The target is a frataxin-like domain protein from Neoehrlichia, and the sequence used here may be just one domain of it.

Target sequence: MVKSLSISQFQNLACESLNSLLFLIENADYNNVLECDSYEGLIKIASEKNEYVISKHDFSMQIWVSSPLSGSVRFSYDSDLKIWCNEAGCNLVEFIKKEMHLLFNIVI

The binder is a minibinder of 74 residues that starts as: SMSKEERLAYGFDKGFEIYQAYRRGNLNFKYKDGEIKDKESAIEALKEIADFLKDQPGFEAFVKLIEDLIKKLQ

Backbone model:
């Protein structure tokens, strides 16, 4: 059973997840091919030709990934599994790992 | 008719699409009933998107990215 998140719980989980993703990407980018920027509730991951925007959106309580490969992909938190999931059943971290590998040959 | 959530998602998605097109050096794509073909049409679309999103909670950082892109295009 999926429990409702409060907006405060969502904000904390989303910010923690964005910070964790940024940390994973920065530490895996051994060749320094990416430029990563952090804003309140949004991270930007860029190369010369490609850019990701990953952001939290309070009105829907989702994390949105704007991907040059996949377009807009939206993740909701599953409280039972403790992961962010999209409609296809893919979790956020695995989605990012796959695309970082495909576009940048970065292994997370 | 589109809900507020659908309009916000559309605005965000189109803002990102224009942003990516700029980074790839290709501004030829459709927006609403028109086409973005040059810097002037891109700036107009981005200003409209930023104006729509700027008063919406949770879009502040994205609006800043759009405004920075507008400055680069000008």

The site lies mostly on the target's strands, which present Y39, L42, K44, E51, V53, H57, W64, S66, S72 and R74. It is bordered by the S47 to N50 loop and by F59 in a helix. The binder meets it with its first and third helices and a loop, which holds an F59 of its own.

Every structure and binding effect described here comes from computation, not from measurement. Each candidate is made from the working design, the best one so far, and compared with it.

Q: What does L65Y do in the binder's third helix?

A: It comes out behind in the prediction. L65 rests against the target's Y39, L42 and K44, whereas the tyrosine candidate cannot be placed on the target with confidence. A large, rigid ring may not fit where leucine does. L65 stays.

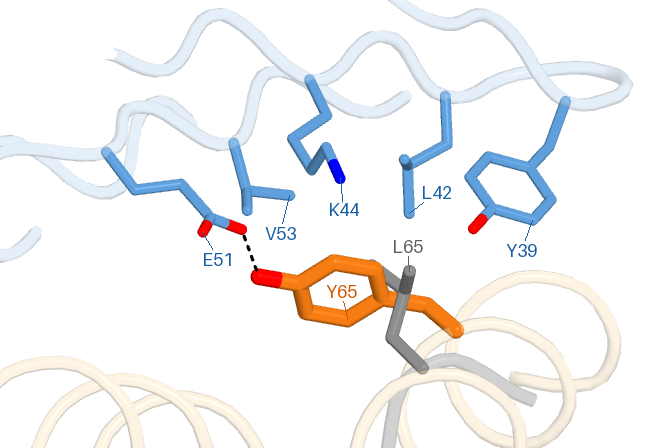
L65Y is shown by the target's Y39, L42, K44, E51 and V53, with the old side chain gray, the new one orange and target residues blue. Throughout, dashed lines are the polar contacts of just the one model drawn; a bond that most other predictions lack is treated as absent in the text.

Q: What about L65F at the same position?

A: Predicted binding is weaker, and again no reliable arrangement of the complex emerges. Phenylalanine lacks tyrosine's hydroxyl, so the likelier problem for both is the bulk or flat shape of the ring beside the target's Y39 and L42. The working design keeps its leucine.

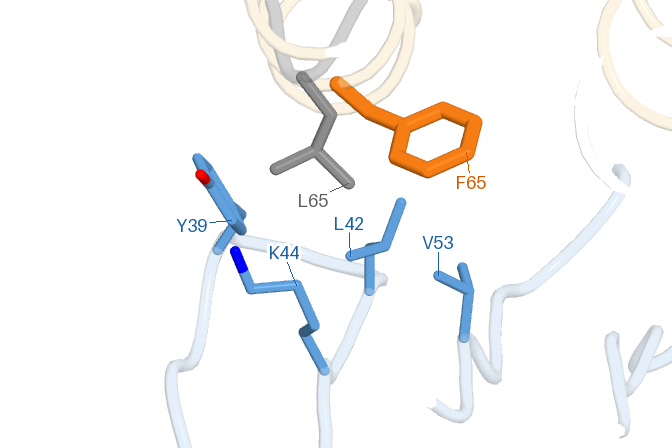
L65F is shown by the target's Y39, L42, K44 and V53.

Q: How does L8K fare in the binder's first helix?

A: It is predicted to weaken binding. L8 makes a nonpolar contact with the target's F59, and with lysine the binder's placement becomes uncertain. A charged side chain plausibly makes a poorer cover for that ring. The change is dropped.

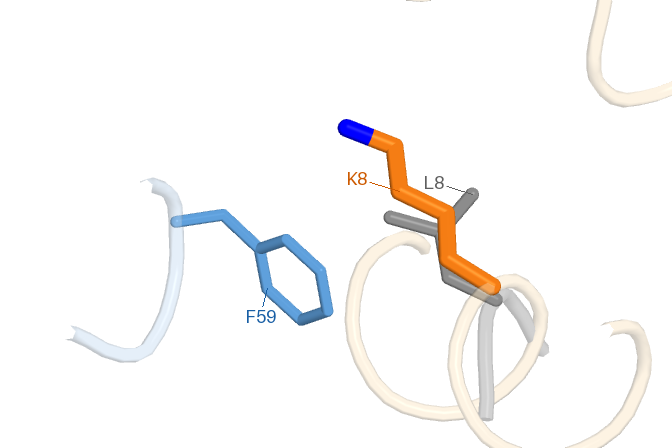
L8K is shown beside the target's F59.

Q: And if the change there is L8F?

A: This candidate is predicted to bind worse, with no dependable model of the complex. Phenylalanine is nonpolar and could in principle stack with the target's F59, so hydrophobicity alone does not seem to be enough. Leucine's size and shape may matter too, and L8 remains.

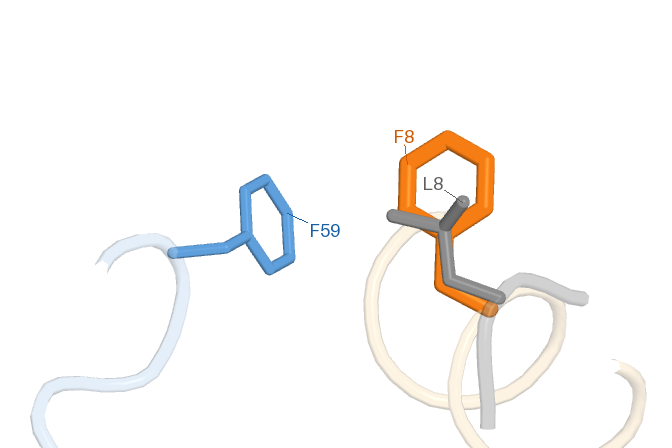
L8F is shown beside the target's F59.

Q: What happens with D13S in the first helix together with F62D in the third?

A: The pair comes out behind in the prediction and is not kept. D13 forms a hydrogen bond with the target's S72 and a salt bridge with R74, while the binder's F62 only grazes the target's L42. Serine cannot make that salt bridge, and aspartate puts a charge near a nonpolar residue. Either could be responsible, and the new complex is too uncertain to examine.

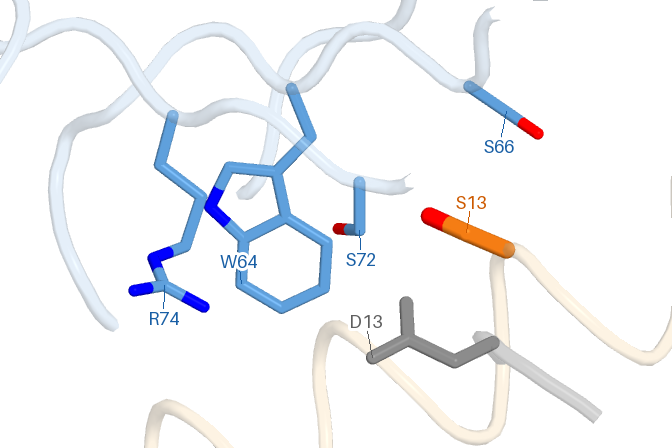
D13S is shown by the target's W64, S66, S72 and R74.

Q: What is the effect of G58T in the binder's loop?

A: Predicted binding is weaker, and the binder finds no well-defined position. G58 only brushes the target's K56 and H57, so its contacts explain little. Glycine allows backbone angles that a branched threonine resists, and the loop may depend on that freedom. G58 is retained.

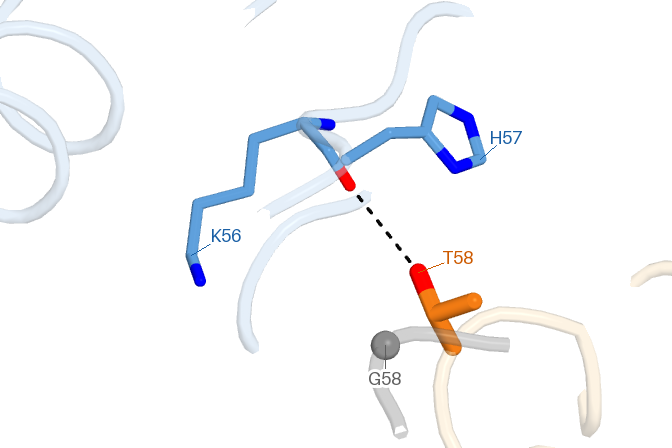
G58T is shown by the target's K56 and H57.

Q: What does Y19H do in the first helix?

A: It comes out far ahead in the prediction and becomes the working design. Histidine lies against the target's E51, just as tyrosine did, and the differences appear nearby. The binder's Q20 gains a hydrogen bond to the backbone of the target's K49. The binder's R23 now touches K49 too, although it also comes close to the like-charged K44. The smaller ring may let this end of the helix settle against the target's loop.

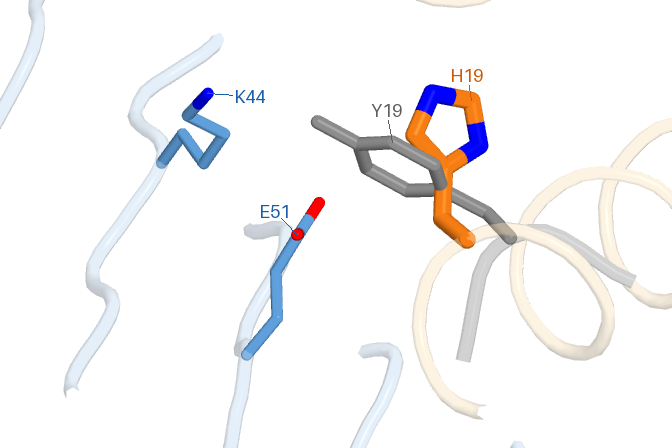
Y19H is shown by the target's K44 and E51.

Q: How do A9I in the first helix and F62Y in the third fare together?

A: They are predicted to strengthen binding, and both are carried forward. I9 meets the target's W64 as alanine did, and Y62 keeps phenylalanine's contact with the target's L42. The salt bridge from the binder's D13 to R74 is lost. Isoleucine offers the tryptophan more nonpolar surface, which may help, but neither change is tested alone, so neither can take the credit.

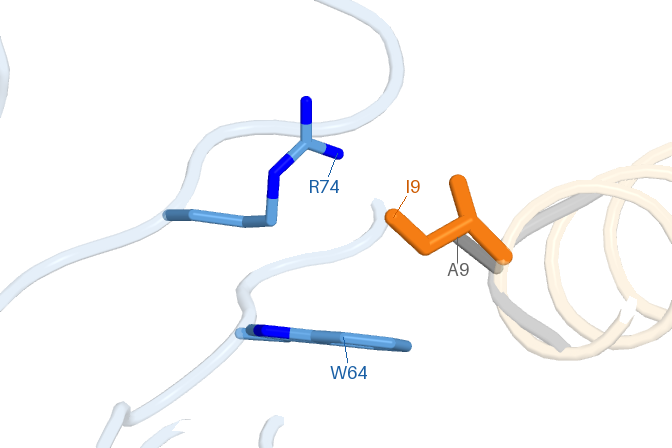
A9I is shown by the target's W64 and R74.

Q: What follows from F16L, in the middle of the first helix?

A: Predicted binding is much weaker. F16 spreads across the target's E51, Y52, V53, S66 and S67, while leucine reaches only V53 and S66. Elsewhere, the binder's Q20 loses its bond to the K49 backbone, A61 leaves Y39 and L65 leaves L42, though the binder's F59 gains the target's W64. The broad ring appears to help seat the whole binder, and the working design keeps it.

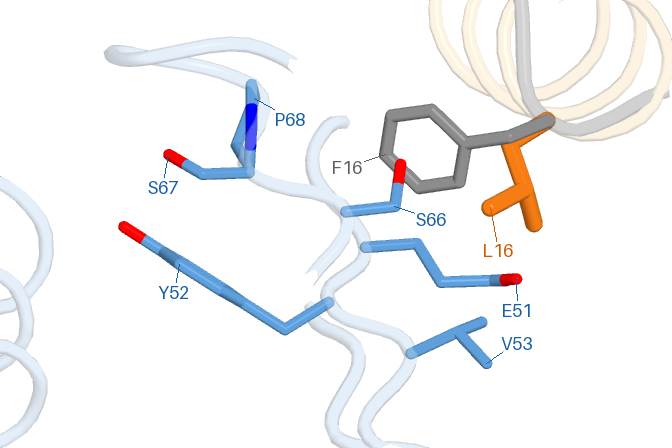
F16L is shown by the target's E51, Y52, V53, S66, S67 and P68.

Q: What about F59L in the binder's loop?

A: It falls far behind in the prediction and is set aside. The binder's F59 nestles against the target's H57 and F59, and with leucine the complex cannot be modelled with confidence. Leucine is nonpolar too, but it lacks the flat face that probably suits these aromatic neighbours.

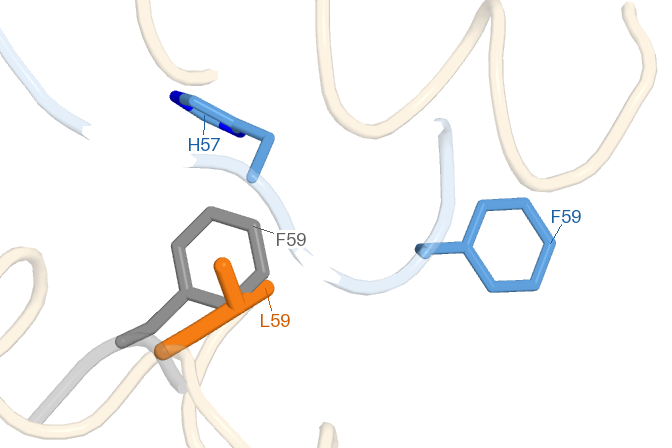
The binder's F59L is shown by the target's H57 and F59.

Q: How does F16Y compare with the working design?

A: It is predicted to bind better and is adopted. Tyrosine holds the contacts with the target's E51, V53, S66 and S67, gives up Y52, and adds a hydrogen bond to the E51 backbone. The binder's I9 also reaches the target's R74. The gain plausibly comes from preserving the ring while adding a hydroxyl that finds a partner.

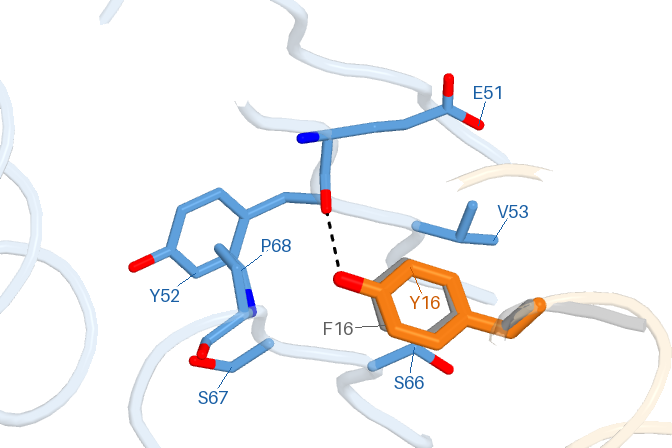
F16Y is shown by the target's E51, Y52, V53, S66, S67 and P68.

Q: What does the binder's F59L do now that Y16 is in place?

A: It is again predicted to weaken binding greatly. The ring that lay against the target's H57 and F59 is gone, and no trustworthy placement is found. The tyrosine in the first helix does not seem to compensate, so the binder's F59 stays.

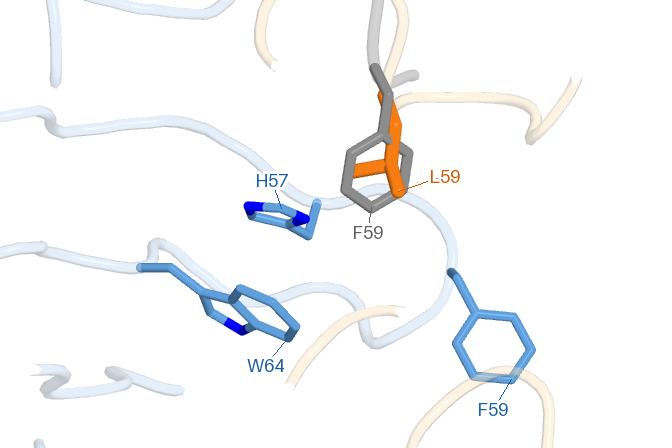
The binder's F59L is shown by the target's H57, F59 and W64.

Q: What happens when E5H in the first helix is paired with F59I in the binder's loop?

A: This candidate is predicted to bind far worse and is discarded. Both original residues touch the target's F59, and the binder's F59 also touches H57, but the new complex is too uncertain to read. Losing the ring would fit the leucine results, although the effect of isoleucine cannot be separated from that of E5H.

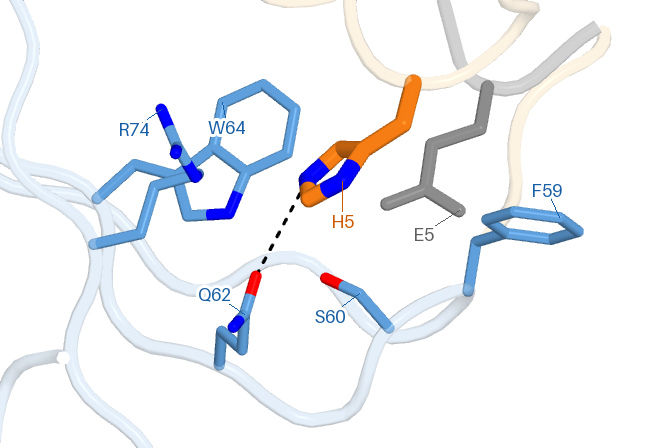
E5H is shown by the target's F59, S60, Q62, W64 and R74.

Q: What is the effect of F12H in the first helix?

A: Predicted binding is weaker, so F12 is kept. Phenylalanine contacts both the target's H57 and W64, whereas histidine holds only W64. The binder's L65 picks up the target's V53, but that does not make up the difference. A smaller, more polar ring probably fills this aromatic patch less well.

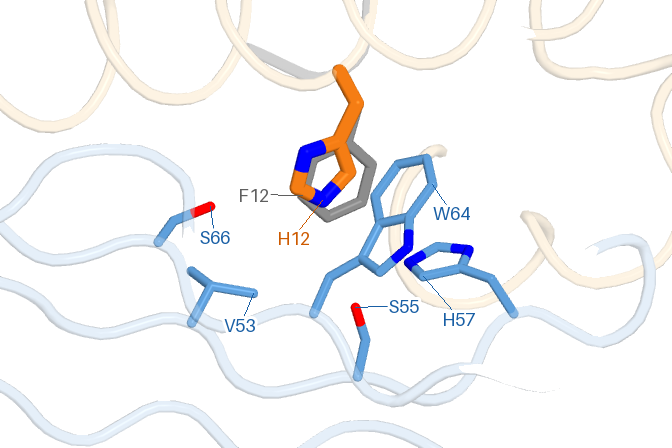
F12H is shown by the target's V53, S55, H57, W64 and S66.

Q: How does A61M fare in the third helix?

A: It comes out behind in the prediction, and alanine stays. Methionine retains the contacts with the target's Y39 and L42 and extends to E40, so the contacts alone do not explain the result. A long, flexible side chain may crowd a spot where the helix sits close to the target.

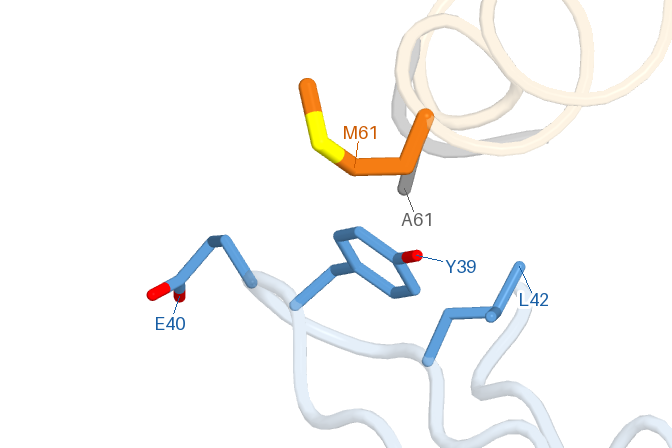
A61M is shown by the target's Y39, E40 and L42.

Q: What does F59Y do in the binder's loop?

A: Predicted binding is stronger, and this becomes the working design. Tyrosine stays against the target's H57 and now hydrogen-bonds to it, while letting go of the target's F59. The binder's I9 shifts from R74 to that F59, D13 regains its salt bridge with R74, and A61 loses touch with L42. As at binder position 16, a ring with a partnered hydroxyl seems to suit, though the surrounding shifts may also contribute.

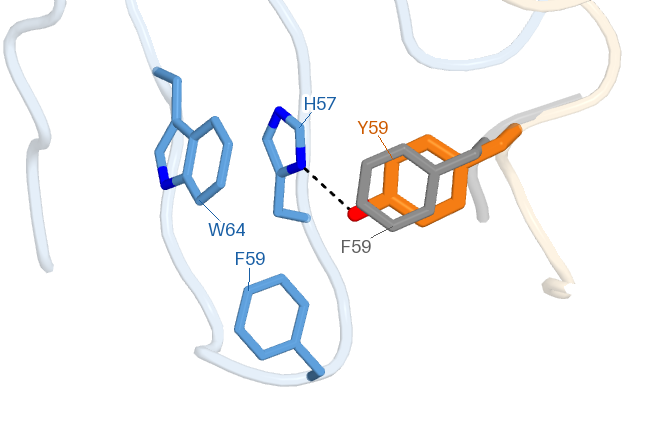
The binder's F59Y is shown by the target's H57, F59 and W64.

Q: What about Y16H in the first helix?

A: It is predicted to bind much worse, and Y16 remains. Histidine touches and hydrogen-bonds to the target's S66 but gives up E51, V53 and S67, including the bond to the E51 backbone. The binder also loses the I9 contact with F59, the D13 salt bridge and the Q20 bond to K49. New contacts from its K4, F12 and H19 to the target's F59, S66 and E51, respectively, do not offset this. Like leucine, histidine appears too small to span the patch.

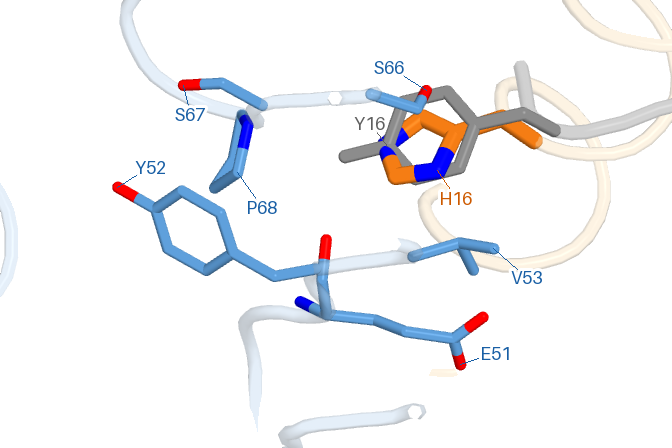
Y16H is shown by the target's E51, Y52, V53, S66, S67 and P68.

The best design overall carries A9I, F16Y, Y19H, F59Y and F62Y. It comes out far ahead of the start in the prediction, and its interface is modelled with confidence.

Final sequence: SMSKEERLIYGFDKGYEIHQAYRRGNLNFKYKDGEIKDKESAIEALKEIADFLKDQPGYEAYVKLIEDLIKKLQ

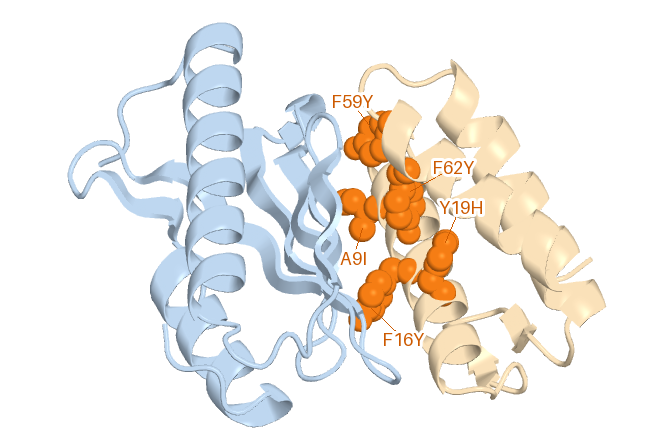
The whole final complex is shown with the target pale blue, the binder pale orange and the side chains that differ from the start as orange spheres.

For this target, the predictions favor a core of six-membered aromatic rings. Tyrosine at binder position 16 spans the target's V53, S66 and S67 and bonds to the E51 backbone. Tyrosine at binder position 59 bonds to the target's H57, and phenylalanine at 12 covers V53, H57 and W64.

Around that core, they favor leucine at 8 against the target's F59, leucine at 65 by Y39 and L42, and small residues at 58 and 61. I9 and Y62 are supported only as a pair. Histidine is preferred to tyrosine at 19, apparently through its effect on its neighbours. The modelled polar contacts come from the binder's D13, facing S72 and R74, and from Q20, R23 and R24 along the target's S47 to E51 stretch, though none of these is tested alone.

The predictions argue against leucine at binder positions 16 or 59, histidine at 12 or 16, aromatic rings at 8 or 65, lysine at 8, and added bulk at 58 or 61.